# Shaping a minibinder against an NlpC/P60 domain

How can a small helical protein grip a surface where greasy side chains lie among charged ones and loop backbone? It must cover the nonpolar patches without stranding polar groups away from water. That was the problem posed by this site on an NlpC/P60 domain-containing protein from Alphaproteobacteria. All structures and changes in binding described here came from computation, not experiment.

Target sequence: MLDPNLHPYRSDLAATKLKGLVESARFVDPIPHQVSAGVAPLRKVPEPDGEQLSQALHGDVIDIYEERGGFGWGQMQSDGYVGWFDMAALSAPVLATTHKIKVLRTYAFSGPSARAAPHFLLSLGAQVALKGERENGFVTVERAGWIYESHLEPLSEMALDPVATAEQFLHAPYQWGGVESLGLDCSGLIQTAFKSAGILLPRDSYMQREIGRPVFFDQSLTGLKRGDIVCWKGHVALMTDETHILHANGYHMAVAQEPLAAAVERIGASYGSILTIRRLDE

Starting binder, 93 residues: MRRGLTLEEFRREARRLRREYMDPEAREELQELLRDFAEYLREENERRGGRFEKEVKTIEAEAEIPIDKPYQAMIGASLLFLLIRKVERELRR

Predicted structure:
């Protein structure tokens, strides 16, 4: 049975691409939309306070299959996650993006000045379409306003070290379903970090723990290196060196760095032992 | 020509093709790999008295969805990794 979090189908409506593969009353084609807010929550239900399952960043493309009461049900083109978005955060048509935010966070301003009123915040990895008017170090960006140009880089630029990207999020609050600079969950931090290096990862930890190659480990926790992904049931962390991890976690309610041994002891008391450790090295 | 692959060979090929997800040719190869795994798992399911019936139905459905976009390759490869792991675990006991 196809996972409905990753395939757009319900008993009443499904994507035409799933016809013959799922049972549904109706099959439709999507209309692509693009996030024009700084961040668009992906929610379980079409309600303003519905549980957030994930987020889409400015510039992300969402295939919308149904609009209901100001919400749209759709699938993110970035990682395939399915859910409800506030349509006020989206625009059509989709614009070809040219650049991305390379810093942890920046503002879209109403004018080319630090004194101009900000419109909204943009997170690392958000994508933008340049309009190209330049003034005072700022450049105009479609659907956003003026962004300080040195905070942008071409889409073709990839980080050399995804762990360094993740480290920029230190102290960001824990946010269930989060992938933004103001808050992330455990798998959102990992996905964001590797996306910066051009490596597409699935959204949820249970899929992330199957990627890459397994690394041998025992109770000594030796032989690990920066970039290894340590996986528990329902949790993931990123090794920053041979002995420390960085992770967004519920104990700190933030992105925190700590010795792996301390996390193993704490998590082991409540949730269980490490299931696997993964390395994405070829 | 993926006939006769072991579980570790399926995993290795999926990992290779996933890294190349931006290449349409690699996405087509991944689609074929999914079909090959569905056949492998169908045969294992028969040998095991229907032990993997739900998994066979899932991978068969996934293998029929065209892999036209990078995220679809990520989803397909991720499912393959999950099912390989489940089969390995069941074959040990």
């Amino acid at each position: 049975m196809l996972d409905p979090n990753l395939h757009p189908y319900r008993s009443d409506l499904a994507a035409t691409k799933l016809k013959g593969l799922v049972e549904s009353a109706r099959f439709v084609d999507p209309i692509p939309h693009q996030v024009s807010a700084g961040v668009a929550p992906l929610r379980k239900v079409p309600e303003p306070d519905g549980e957030q399952l994930s987020q889409a960043l400015h510039g992300d493309v969402i295939d919308i299959y149904e609009e209901r009461g100001g919400f749209g049900w759709g699938q993110m083109q970035s990682d395939g996650y399915v859910g409800w978005f506030d349509m006020a955060a989206l625009s059509a048509p989709v614009l070809a993006t040219t650049h991305k935010i390379k810093v942890l966070r920046t503002y879209a301003f109403s004018g080319p000045s630090a004194r101009a009123a900000p419109h909204f915040l943009l997170s690392l990895g958000a994508q933008v379409a340049l309009k190209g008017e330049r003034e005072n170090g700022f450049v105009t960006v479609e659907r956003a306003g003026w962004i300080y140009e040195s905070h942008l880089e071409p889409l073709s630029e990839m980080a050399l070290d995804p762990v360094a990207t993740a480290e920029q999020f230190l102290h960001a609050p824990y946010q269930w379903g989060g992938v933004e600079s103001l808050g992330l969950d455990c798998s959102g931090l990992i996905q964001t970090a590797f996306k910066s290096a051009g490596i597409l990862l699935p959204r949820d930890s249970y899929m992330q723990r199957e990627i890459g190659r397994p690394v041998f480990f025992d109770q000594s926790l030796t032989g690990l290196k920066r970039g290894d992904i340590v996986c528990w049931k329902g949790h993931v962390a990123l090794m920053t060196d041979e002995t420390h991890i960085l992770h967004a976690n519920g104990y700190h309610m933030a992105v925190a760095q700590e010795p792996l041994a301390a996390a193993v002891e704490r998590i082991g008391a409540s949730y269980g032992s490490i299931l696997t450790i993964r390395r994405l090295d070829e | 020509m993926r006939r006769g692959l072991t579980l570790e060979e399926f995993r290795r090929e999926a990992r290779r093709l996933r890294r190349e997800y931006m290449d349409p040719e690699a996405r087509e190869e991944l689609q074929e790999l999914l079909r090959d795994f569905a056949e492998y798992l169908r045969e294992e399911n028969e040998r095991r008295g229907g032990r993997f019936e739900k998994e066979v139905k899932t991978i068969e459905a996934e293998a029929e969805i065209p892999i036209d976009k990078p995220y679809q390759a990520m989803i397909g490869a991720s499912l393959l990794f999950l099912l390989i792991r489940k089969v390995e675990r069941e074959l040990r006991r």

Every mutation was made in the binder, and each mutant was built from and compared with the current lead, initially the starting design.

## 1. Ala61Glu, Phe81Met and Leu82Tyr

This triple mutant came out far behind in the prediction. Ala61 in helix 3 had touched target Leu2, while in helix 4, Phe81 had rested on target Glu210 and Leu82 on target Tyr206, Met207 and Glu210. The mutant could not be placed reliably, so its contacts offered no explanation.

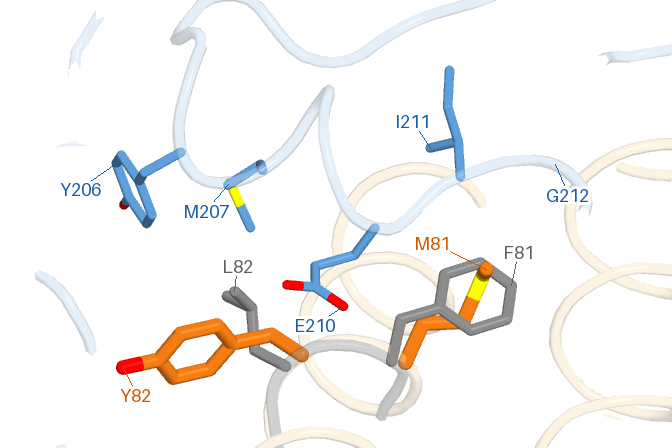
Leu82Tyr and Phe81Met overlaid on the earlier pose near target Tyr206, Met207 and Glu210, with old side chains gray, new ones orange and target residues blue. These views use one predicted model apiece and draw its polar contacts as dashes; some don't hold up in repeat predictions, and the text doesn't count them.

## 2. Phe81Met

With Phe81Met alone, predicted affinity fell steeply. Again no dependable binding mode emerged. In this background, the flat ring against target Glu210 may have provided support that a flexible methionine could not.

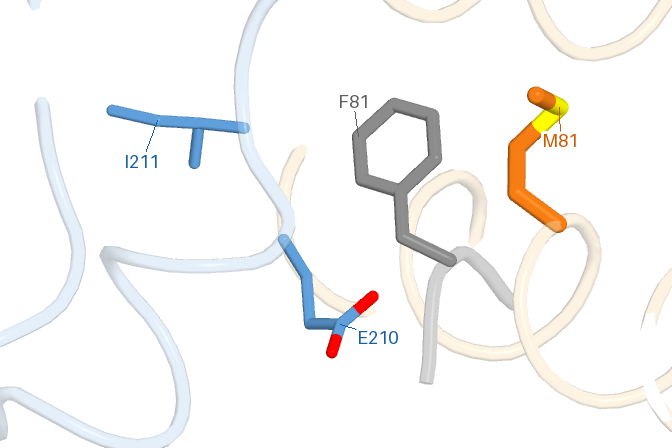
Phe81Met beside target Glu210 and Ile211.

## 3. Ser78Glu

Ser78Glu was predicted to be very harmful. The small helix 4 serine had nestled against target Met207, and with glutamate the arrangement became uncertain. A longer, negative side chain probably suited neither that nonpolar neighbor nor the nearby target Glu210.

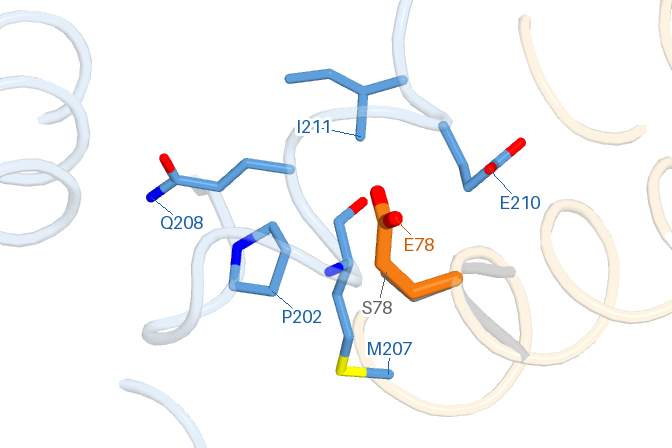
Ser78Glu overlaid on the earlier pose near target Pro202, Met207 and Glu210.

## 4. Tyr21Gln, Phe81Met and Leu82Lys

This combination outperformed the start in silico and became the current lead. Gln21, in a loop, kept the tyrosine's contact with target Leu200. Met81 only grazed target Glu210 and Gly212. Lys82 retained just Glu210 of the leucine's partners, and binder Ser78 lost target Met207.

A positive lysine beside Glu210 plausibly helped, but no mutation could be credited individually. Phe81Met, so damaging alone, was evidently acceptable in this company.

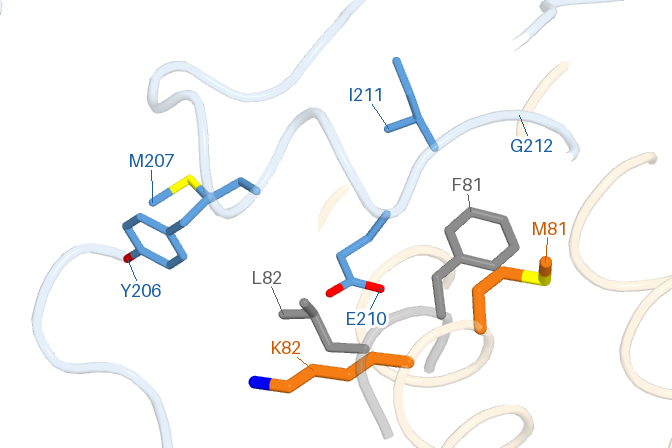
Leu82Lys and Phe81Met near target Tyr206, Met207 and Glu210.

## 5. Tyr71His

Predicted affinity dropped sharply with Tyr71His. The helix 4 tyrosine had hydrogen-bonded to target Lys17 and Gln75 while lying against Gln75, Gln77, Asp79 and Gly80. Histidine kept the last three and bonded to the Gln77 backbone, but lost Lys17 and Gln75, probably through insufficient reach.

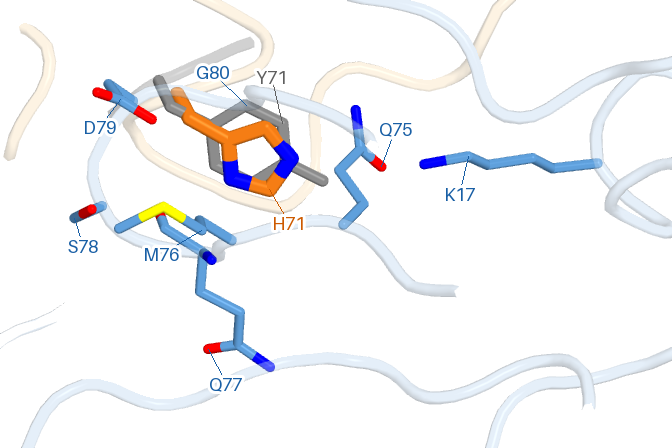
Tyr71His among target Lys17, Gln75, Gln77 and Asp79.

## 6. Thr58Val, Ala61Arg and Tyr71Phe

Together these underperformed badly in silico. No trustworthy complex was obtained. Valine lacked the hydroxyl of Thr58, which had bonded to the target Met1 backbone, and phenylalanine lacked that of Tyr71. Arginine added bulk by target Leu2. Any of the three could have contributed.

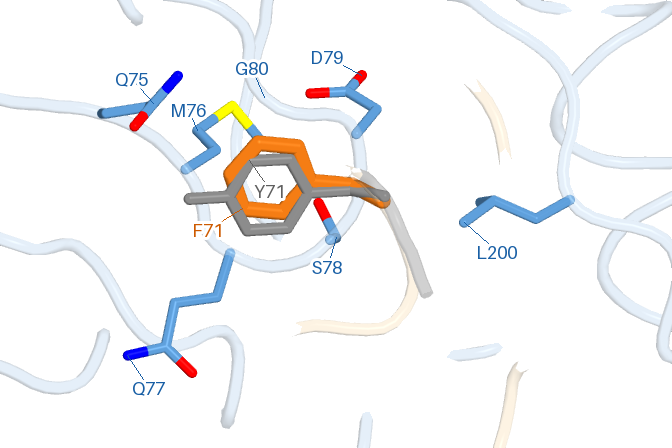
Tyr71Phe near target Gln75, Gln77 and Asp79.

## 7. Met74Glu

The Met74Glu mutant finished far behind in the prediction. From helix 4, methionine had spanned target Asp79, Leu200, Leu201 and Pro202. Glutamate kept only Pro202, and binder Arg18 lost its hydrogen bond to the target Leu200 backbone. A carboxylate was probably costly among nonpolar groups and next to another acid.

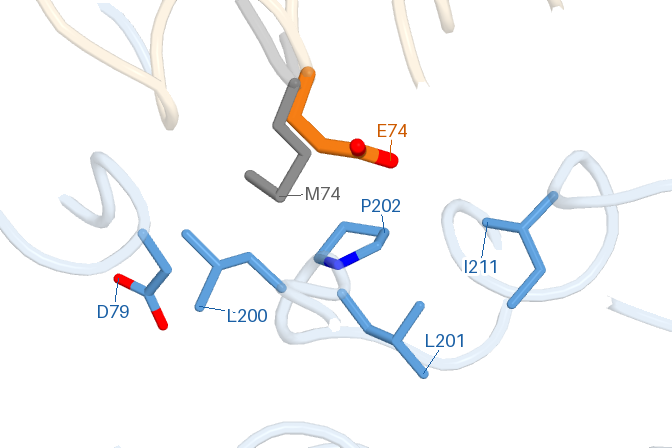
Met74Glu beside target Asp79, Leu200, Leu201 and Pro202.

## 8. Arg15Leu, Tyr71Gln and Arg85Phe

These mutations were jointly predicted to be harmful. Leu15 in helix 1 sat more snugly on target Gly212 and Arg213 than arginine had. Gln71, however, lost the tyrosine's hydrogen bonds and touched only target Gln77 and Asp79. Phe85 met target Pro214 and escaped the like charge of Arg278, but gave up a salt bridge to Glu210. Binder Gln21 and Lys69 also lost contacts. The losses apparently outweighed the new packing.

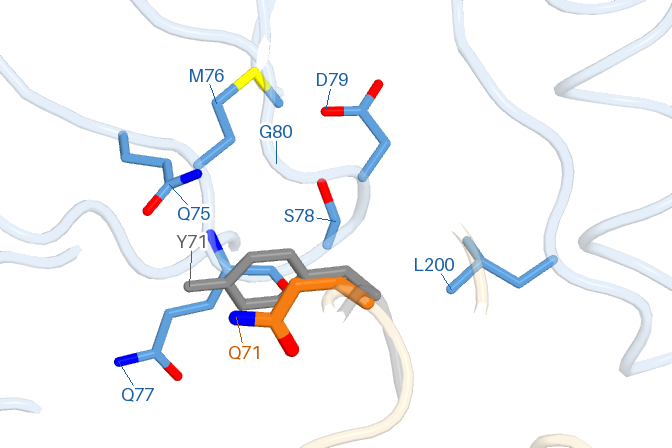
Tyr71Gln near target Gln75, Gln77 and Asp79.

## 9. Thr58Ala

Thr58Ala lowered predicted affinity. The helix 3 threonine had hydrogen-bonded to the backbone of target Met1, which alanine merely brushed. This suggested that the hydroxyl helped hold the target's N-terminus.

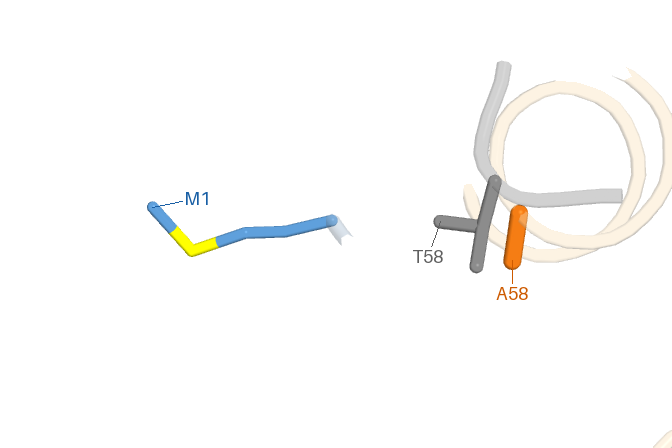
Thr58Ala beside target Met1.

## 10. Gln72Met

In silico, Gln72Met underperformed by a wide margin. The helix 4 glutamine had only skimmed target Lys17, and methionine found no lasting partner. Binder Tyr71 lost its bond to Lys17 and its packing on target Gln75, and binder Arg18 let go of target Leu200. New contacts from binder Gln21, Pro70 and Tyr71 did not compensate. Gln72 may have mattered indirectly.

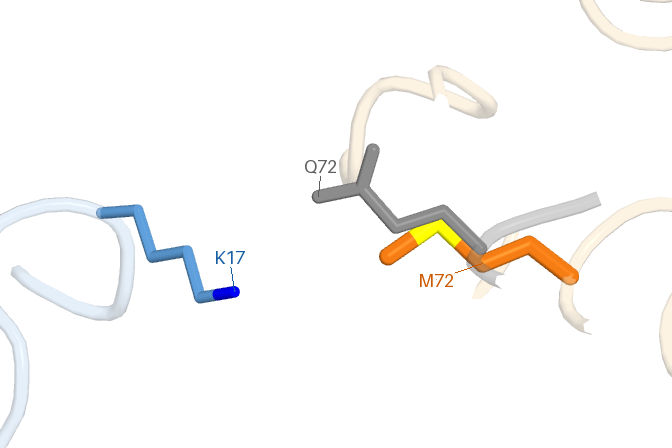
Gln72Met near target Lys17.

## 11. Glu32Lys, Ala61Arg and Glu64Arg

The prediction put this mutant behind the current lead. Position 32 in helix 2 had no stable target contact before or after. Arg61 and Arg64 kept their predecessors' packing on target Leu2 and Leu21 and added backbone hydrogen bonds to Leu21 and Gly20, respectively. But the binder shifted, and despite other new contacts, its Arg18, Glu62 and Ile65 lost target Leu200, His7 and Leu18, respectively. The new bonds seemed to come at the expense of the existing fit.

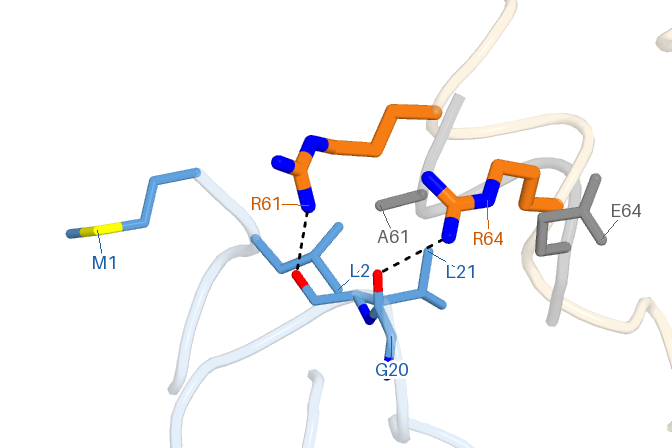
Ala61Arg and Glu64Arg near target Leu2, Gly20 and Leu21.

## 12. Gln72Asp

Gln72Asp was predicted to do substantial harm. Although aspartate might have paired with target Lys17, it lost even the glutamine's light touch. So small a contact change did not explain so large an effect.

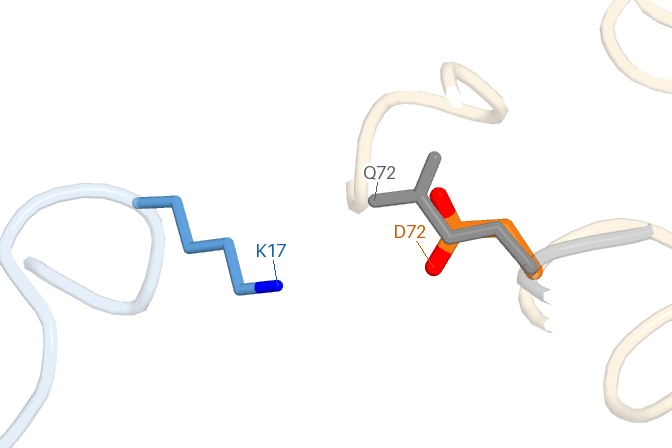
Gln72Asp near target Lys17.

## 13. Lys82Tyr

Predicted affinity fell with Lys82Tyr. Both side chains lay against target Glu210, so packing did not distinguish them. Losing the positive charge beside that acid was a plausible cause.

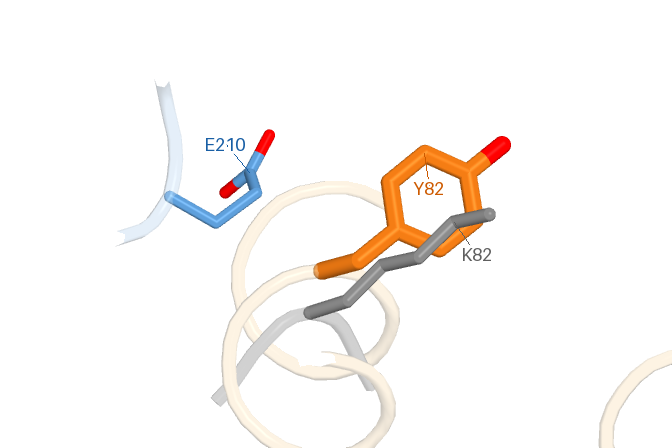
Lys82Tyr beside target Glu210.

## 14. Ser78Thr

Ser78Thr came out ahead in the prediction and was carried forward. Serine had no persistent contact in the current lead, whereas threonine lightly touched target Pro202, Met207, Glu210 and Ile211. Its extra methyl group probably filled a little space without glutamate's length or charge.

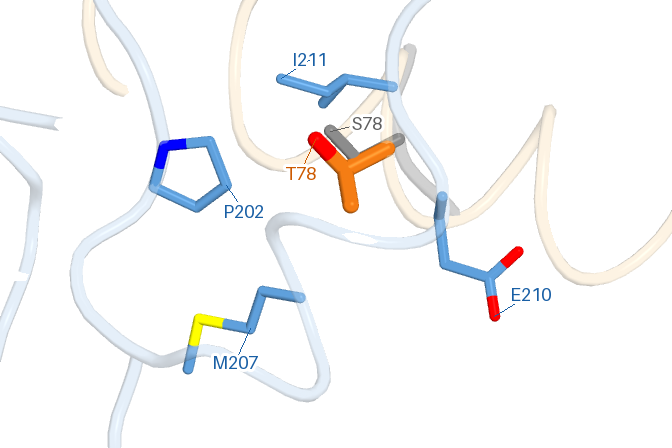
Ser78Thr among target Pro202, Met207, Glu210 and Ile211.

## 15. Arg18Phe

With Arg18Phe, predicted affinity rose, and the mutation was kept. This helix 1 position traded a hydrogen bond to the target Leu200 backbone for packing against Leu201 and Ile211. Binder Gln21 now bonded to the Leu200 backbone and Thr78 settled onto Ile211, although binder Arg19 lost a backbone bond to target Glu282. The ring likely covered nonpolar surface while glutamine met the backbone's polar needs.

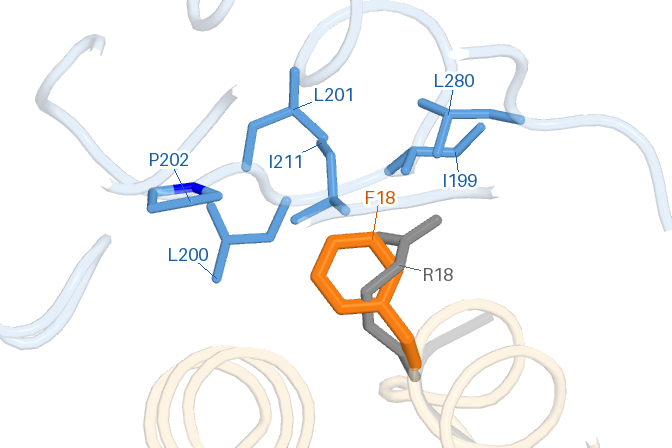
Arg18Phe beside target Leu200, Leu201 and Ile211.

## What this target wants from a binder

The best design carried Arg18Phe, Tyr21Gln, Ser78Thr, Phe81Met and Leu82Lys. It came out far ahead of the start in the prediction, with a confidently modelled interface.

Final sequence: MRRGLTLEEFRREARRLFREQMDPEAREELQELLRDFAEYLREENERRGGRFEKEVKTIEAEAEIPIDKPYQAMIGATLLMKLIRKVERELRR

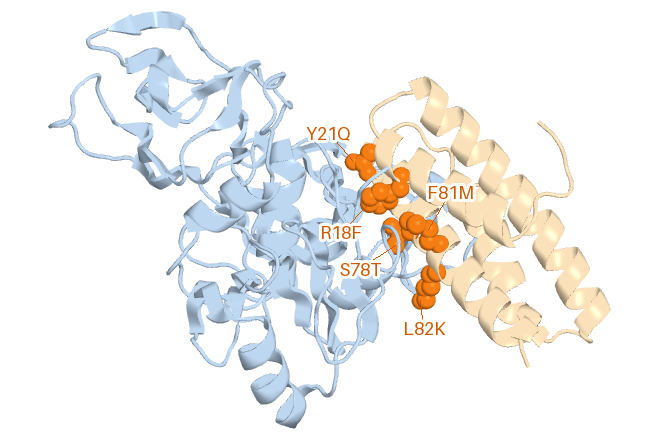
The final complex, with the target pale blue, the binder pale orange and side chains that differ from the start as orange spheres.

The predictions favored nonpolar cover for target residues Leu200 to Pro202, Met207 and Ile211, supplied by an aromatic ring at binder position 18, methionine at 74 and a compact threonine at 78. They also favored keeping polar anchors: binder Tyr71 reaching target Lys17 and Gln75, binder Thr58 at the target Met1 backbone, and glutamine at binder position 72, for less obvious reasons. Positive side chains at binder positions 82 and 85 appeared to suit target Glu210, though only position 82 was tested alone.

The predictions disfavored acids at binder positions 72, 74 and 78, methionine at 72, histidine at 71, and new hydrogen bonds that came with a shifted binder. Met81 was favored only alongside Gln21 and Lys82, and should not be assumed to help by itself.